Designing a nanobody against a LytTR family regulator

The target is a LytTR family transcriptional regulator from Eubacteriales, possibly a single domain of it: MKVNIELSNEYIEPEILIRTDKVTDEVKRLVALLDSASKPIIVKKDDGKIIIKPDEIYLLRVEAEGLAIYLESDRYLSKDSLKSFEERLSKNFIRISKQVIINAEKLKRVEAGFSGNLTVFLGNSLKDYVTRNYITDLKNYLGI

The starting nanobody, numbered sequentially along its chain: EVQLVESGGGLVQAGGSLRLSCVASGISIKSSRLAWYRQPPGNERDWVATILGELKLSADSVKGRFTVSRDNAKNTLYLQMNSLEPEDTATYYCWDIDNKIWGQGTLVTVSS

Modelled complex:
């Protein structure tokens, strides 16, 4: 099996093309593996469950009633741990404290806080603090 | 292959303005994390500005005077430099944070 990587400004998101004369069990296993790497996020809404995409997430925060997942205008609860999400989410998701992970692609503004802490502001008007132990990770992500 | 090519540097008098460009190939500016750095003569490279999504950050030393921006259609990163001071004299580099690739640099000299 040959694997090629083609780089171009035209490919904003990665594409995968499988060229084969027959959809074999091996091909089916490869497709299944690729799909599982992009596992959907299932959260509670009222009496049901809904599927959300990772790129819709602005912030995840441990709150009194459980793990809250904030989208642009909506808030959902998950039974999964923050650590579980940290392991599954892409590199764009940065942990900024023991309780909070943000989607750094949703950052709007970063301000210096009291005693050297940082405050992050997201495009949906959410904000949270970056605690001392997590400042270096955010700076590395920002290329500072 | 990722390449970054800076241009727009030159000699300018204090108080003047310049606009630097960084043309990228092998990556998409829209989805990339990019920064401007500068290296004053005889010194190390210092962070100047970062652009990421809607976020624009700049160093305190240039805050209010320098603005980072991009043109996704031209795959080009910009640095607008206003109210230039002699201390802004440096070689300016664009930096691809993920691939760890520097451009060749463009020299800015600010005279008194």

All structures and binding effects described here are computed, not measured.

Each trial edits the best design so far, called the parent sequence. The first makes S28T/G53L in the nanobody, where S28 in CDR1 grazes target N9 and G53 in CDR2 has no lasting contact. Does this damage binding?

Result: It doesn't; predicted binding improves, and both changes are kept. T28 holds no contact, but L53 rests against target E105, and nanobody L55 and I97 both reach target L142. The added nonpolar contact may help, though neither change is tested alone.

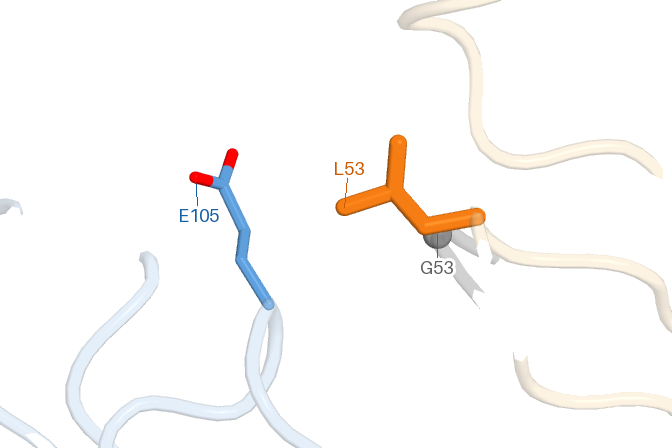
G53L beside target E105, with the old residue gray, the new one orange and target residues blue. These views use one predicted model apiece and draw its polar contacts as dashes; the text follows the consensus of the predictions, so the two can differ.

Next comes A35G/L55Q. A35 in CDR1 brushes target G143, while L55 in CDR2 lies against target L107, R109, V110 and L142. Does this variant bind more tightly than the parent sequence?

Result: No, it is predicted to bind far less tightly. The nanobody shifts, and G35 makes no contact. Q55 hydrogen bonds to the backbone of target E105 and touches K106 and L107, leaving V110 and L142. A polar amide is probably a poor substitute on that largely hydrophobic patch.

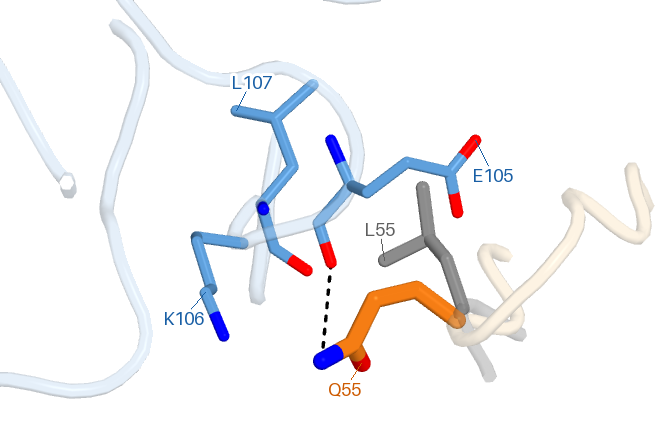
L55Q with target E105, K106 and L107, the old binder overlaid on the new pose.

R33N/L55H replaces the same leucine along with R33 in CDR1, which lies against target Y141 and hydrogen bonds to its backbone, near the like-charged target K91. Is binding enhanced?

Result: No, predicted binding is greatly diminished. The variant has no reliable placement on the target, so its contacts are unknown. Asparagine lacks arginine's reach and histidine is more polar than leucine; either could be responsible.

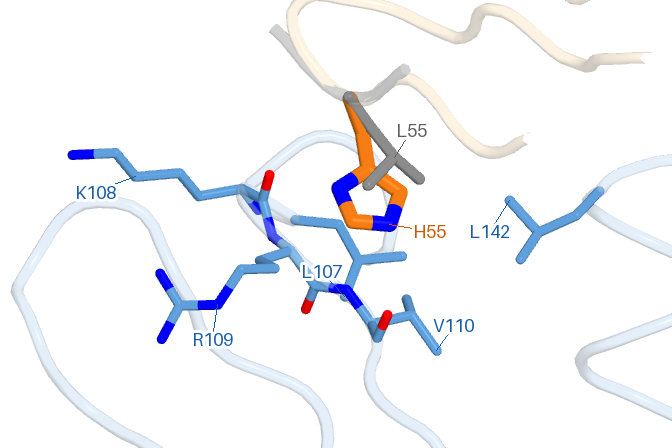
L55H near target L107, R109, V110 and L142, overlaid on the earlier pose.

L57F enlarges a CDR2 residue that touches target V110 and L142. How would it change the interaction?

Result: It is predicted to weaken it. F57 keeps both contacts and adds target I144, but nanobody L55 loses L142. The ring may crowd its neighbor on their shared patch.

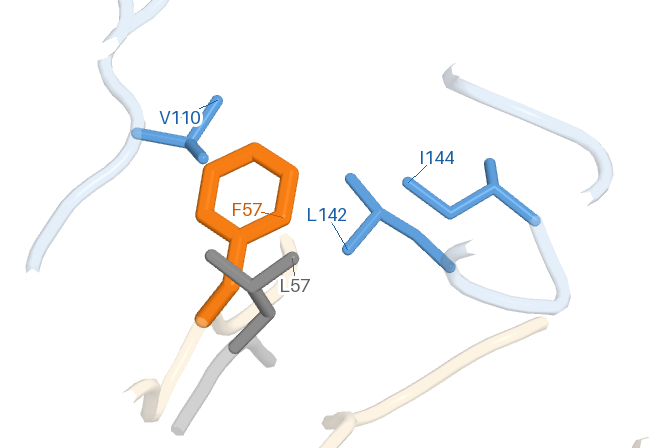
L57F with target V110, L142 and I144.

L52V/L53G trims two CDR2 leucines, L52 against target Y141 and L53 against target E105. What is the expected effect on binding?

Result: Essentially none is expected, and the parent sequence stays. V52 still reaches Y141, while G53 gives up E105. This suggests that the contact from position 53 is dispensable, at least alongside valine.

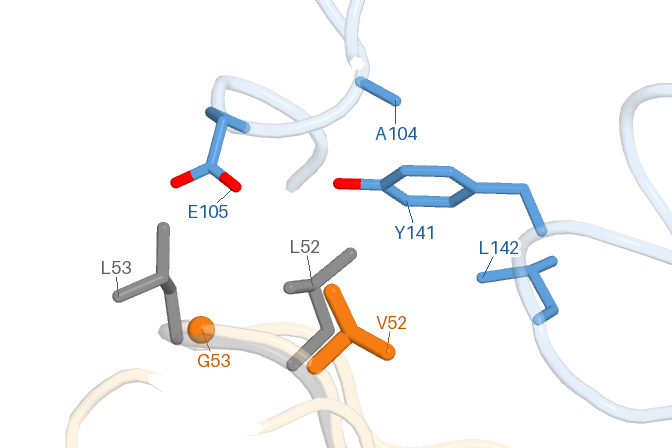
L52V/L53G near target E105 and Y141.

L52Y puts an aromatic ring in place of the leucine touching target Y141. Does it harm binding?

Result: It doesn't; computed binding improves, and Y52 joins the parent sequence. The tyrosine spans target A104, E105 and Y141 and hydrogen bonds to Y141, although nanobody L57 loses target L142. The ring probably covers surface that leucine and valine cannot reach.

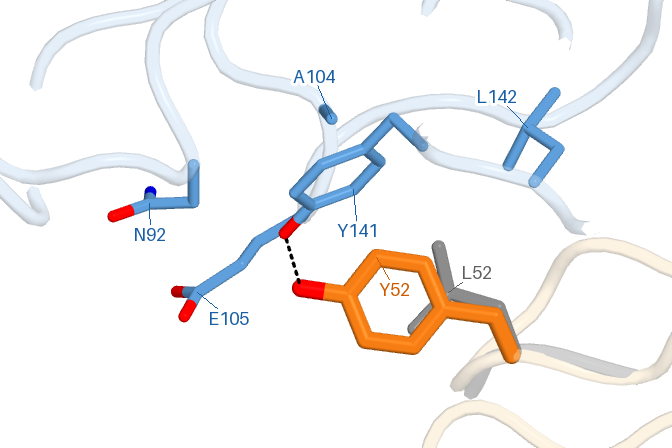
L52Y with target A104, E105 and Y141, the old binder overlaid on the new pose.

I27L/R33I/Y52D changes I27, a CDR1 residue with no stable contact, and both nanobody residues that hold target Y141. Does this variant bind more tightly than the parent sequence?

Result: No, far less tightly by prediction, with no dependable binding position. Isoleucine cannot make arginine's side-chain hydrogen bond, and aspartate would trade the ring for a negative charge near target E105. Both are plausible causes.

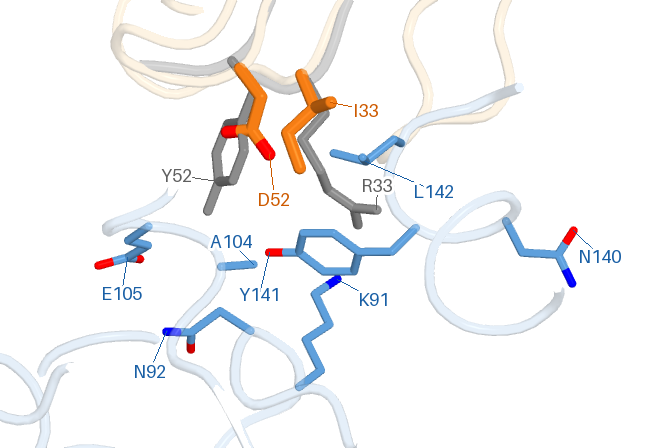
Y52D and R33I near target E105 and Y141, overlaid on the earlier pose.

L55E introduces an acid where the leucine now touches target L107, R109 and L142. Is binding enhanced?

Result: No, modelled binding is sharply diminished. The nanobody adopts a different pose, with E55 against target P40 and I51 and forming a salt bridge to target K53. This single change suggests that the original patch needs a nonpolar partner, despite the positive R109 beside it.

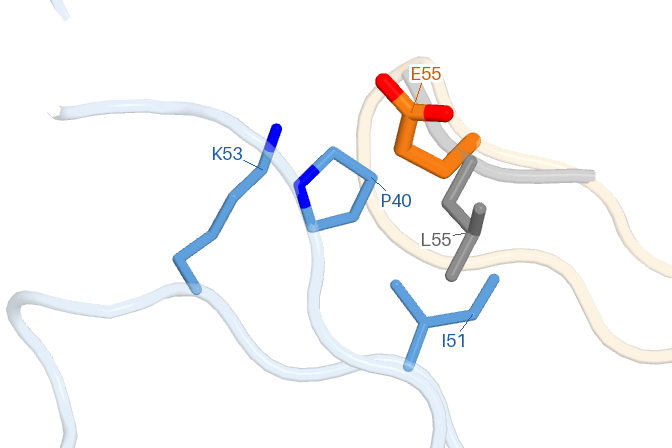
L55E with target P40, I51 and K53, the old binder overlaid on the new pose.

K30R swaps one positive side chain for another at a CDR1 position with no lasting target contact. How would it change the interaction?

Result: It likely wouldn't, according to the prediction, and the change is set aside. R30 finds no steady partner either.

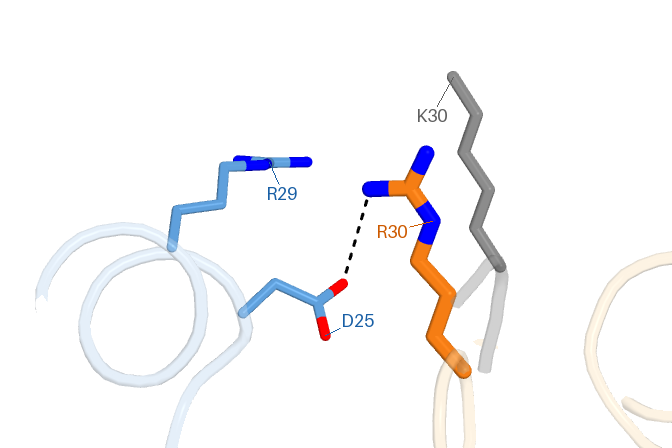
K30R with target D25 and R29.

K30R/D98T/K100N combines that swap with two CDR3 changes. D98 forms a salt bridge with target K91, while K100 has no regular contact. What effect is expected?

Result: Binding is expected to be enhanced, and all three changes are carried forward. The salt bridge disappears, and neither T98 nor N100 holds the target. However, R30 now touches target I12, and nanobody W95 settles against target G143. Since K30R alone makes little difference, the CDR3 changes probably contribute, perhaps by letting the loop sit differently.

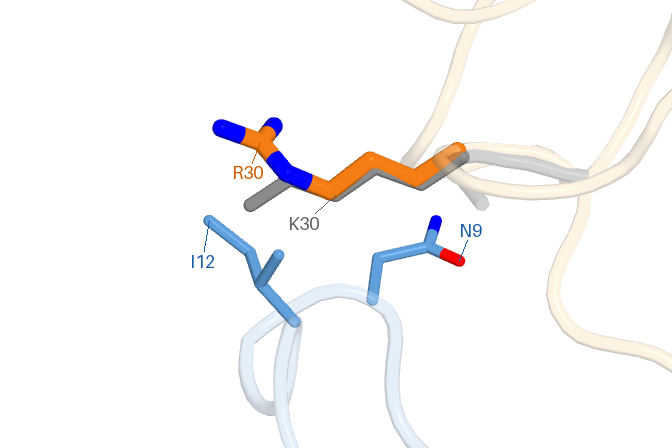
K30R with target N9 and I12, the old binder overlaid on the new pose.

T50I/L53I alters two CDR2 residues. T50 touches target L142 and hydrogen bonds to its backbone, and L53 touches target E105. Does the pair damage binding?

Result: It does; predicted binding suffers. I53 keeps E105, but I50 has no hydroxyl for the hydrogen bond and contacts target I144 instead. Nanobody W95 and I97 both lose target G143. T50I is the likelier cause, as the threonine may help align the target's C-terminal tail.

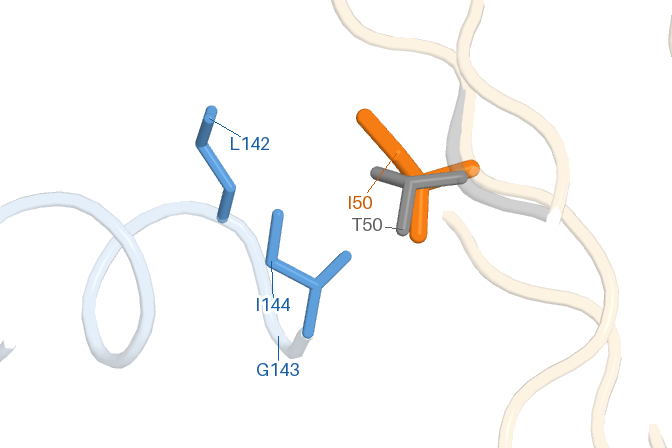
T50I with target L142, G143 and I144.

In R30Q/Y52F/E54W, the outgoing residues are R30 on target I12, Y52 on target A104, E105 and Y141, and E54 in CDR2, which skims target L107 and K108. Does this variant bind more tightly than the parent sequence?

Result: No, it is predicted to bind less tightly. Q30 loses I12, F52 keeps its neighbors but loses the hydrogen bond, and a hydrogen bond from the backbone of nanobody N72 to target N9 disappears. W54 covers target K106, L107 and K108 and hydrogen bonds to the L107 backbone. These gains evidently fall short, but the contacts do not single out a cause.

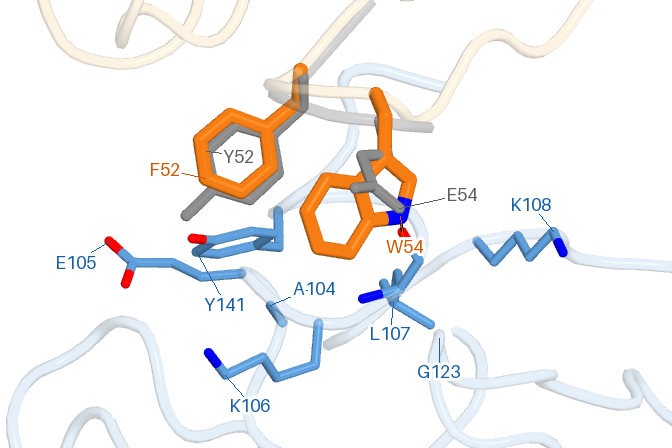
Y52F and E54W with target A104, E105, K106, L107, K108 and Y141.

L55A/I97W shrinks the leucine on target L107, R109, V110 and L142, and enlarges I97, a CDR3 residue lying on target L142 and G143. Is binding enhanced?

Result: No, predicted binding is severely diminished, and the complex cannot be modelled with confidence. Alanine would leave much of the hydrophobic patch uncovered, and tryptophan may be too bulky beside the target's tail.

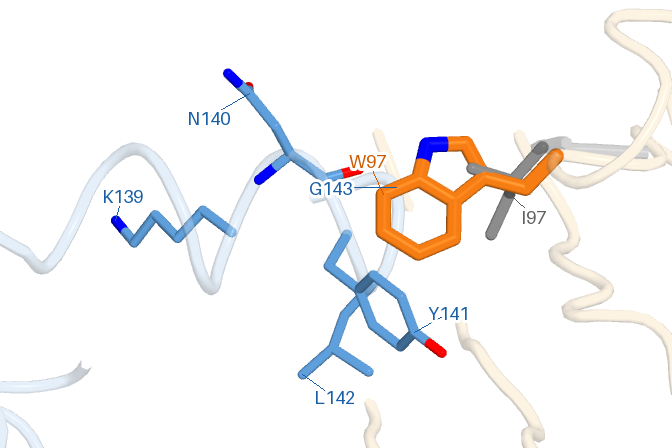
I97W near target Y141, L142 and G143, overlaid on the earlier pose.

T28S/R30V/R33Y reworks CDR1. T28 lightly touches target L7, S8 and N9, R30 meets target I12, and R33 holds target Y141. How would this change the interaction?

Result: It is predicted to weaken it greatly, leaving no trustworthy pose. Earlier designs dock with serine at 28 and without an I12 contact, so suspicion falls on R33Y. A rigid ring may be unable to reproduce arginine's bond to the Y141 backbone.

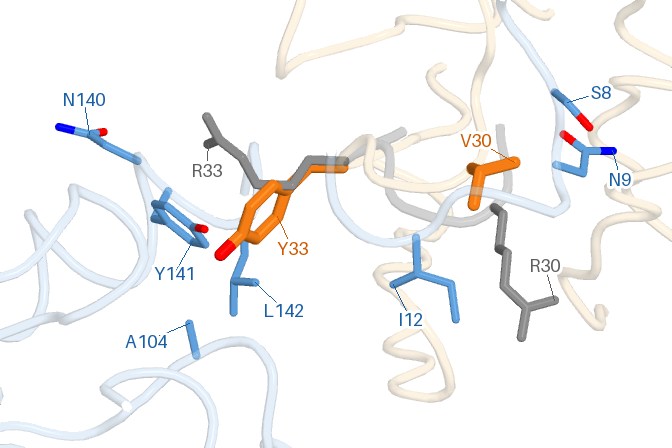
R33Y and R30V near target I12 and Y141, overlaid on the earlier pose.

Y52F/L53V removes the hydroxyl from the ring that hydrogen bonds to target Y141 and shortens the leucine on target E105. What is the expected effect?

Result: Little or none is expected, so the parent sequence stands. F52 still covers target A104, E105 and Y141, and V53 still touches E105. The ring therefore seems to matter more than its hydroxyl. Nanobody R30 and N72 lose target I12 and N9 at no apparent cost, which makes W54 a more plausible suspect in R30Q/Y52F/E54W.

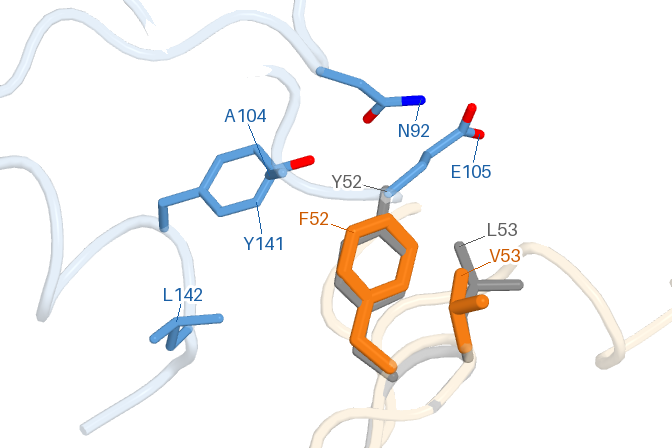
Y52F/L53V with target A104, E105 and Y141.

I29E places a charge at a CDR1 position with no persistent target contact. Does it hurt binding?

Result: It doesn't; predicted binding is stable, and the change is not kept. E29 also stays clear of the target. The contacts with target I12 and N9 lapse again, further suggesting that they are peripheral.

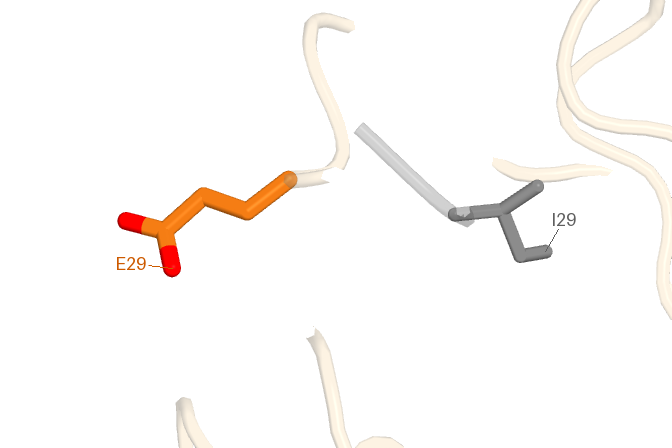
I29E, the old binder overlaid on the new pose, with no target residue close enough to draw.

The best design carries S28T/K30R/L52Y/G53L/D98T/K100N. Its interface is confidently modelled, and it is predicted to bind far better than the starting nanobody.

Its sequence is: EVQLVESGGGLVQAGGSLRLSCVASGITIRSSRLAWYRQPPGNERDWVATIYLELKLSADSVKGRFTVSRDNAKNTLYLQMNSLEPEDTATYYCWDITNNIWGQGTLVTVSS

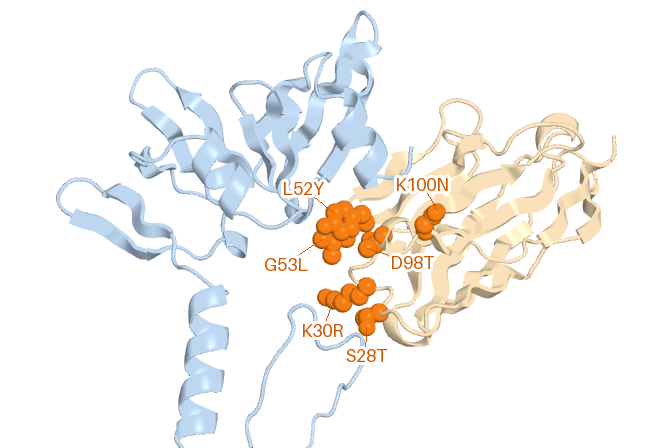
The final complex, with the target pale blue, the nanobody pale orange and the changed side chains as orange spheres.

The predictions favor a binder that grips the target's C-terminal residues, Y141 to I144, and the neighboring strand around V110. Nanobody R33, T50 and framework Y37 hydrogen bond to the backbone of target Y141, L142 and G143, respectively. Around them, nanobody W47, W95 and I97 supply nonpolar cover. Every variant replacing R33 or T50 fares worse, though always with other changes present.

In CDR2, the predictions favor leucine at 55 on the target's L107, V110 and L142 patch, leucine over phenylalanine at 57, and an aromatic ring at 52 across target A104, E105 and Y141. Nanobody positions 29 and 53 appear tolerant, and the salt bridge to target K91 seems unnecessary. The predictions argue against polar or charged side chains at 55 and, less certainly, against a small residue at 55, an acid at 52, or tryptophan at 54 or 97.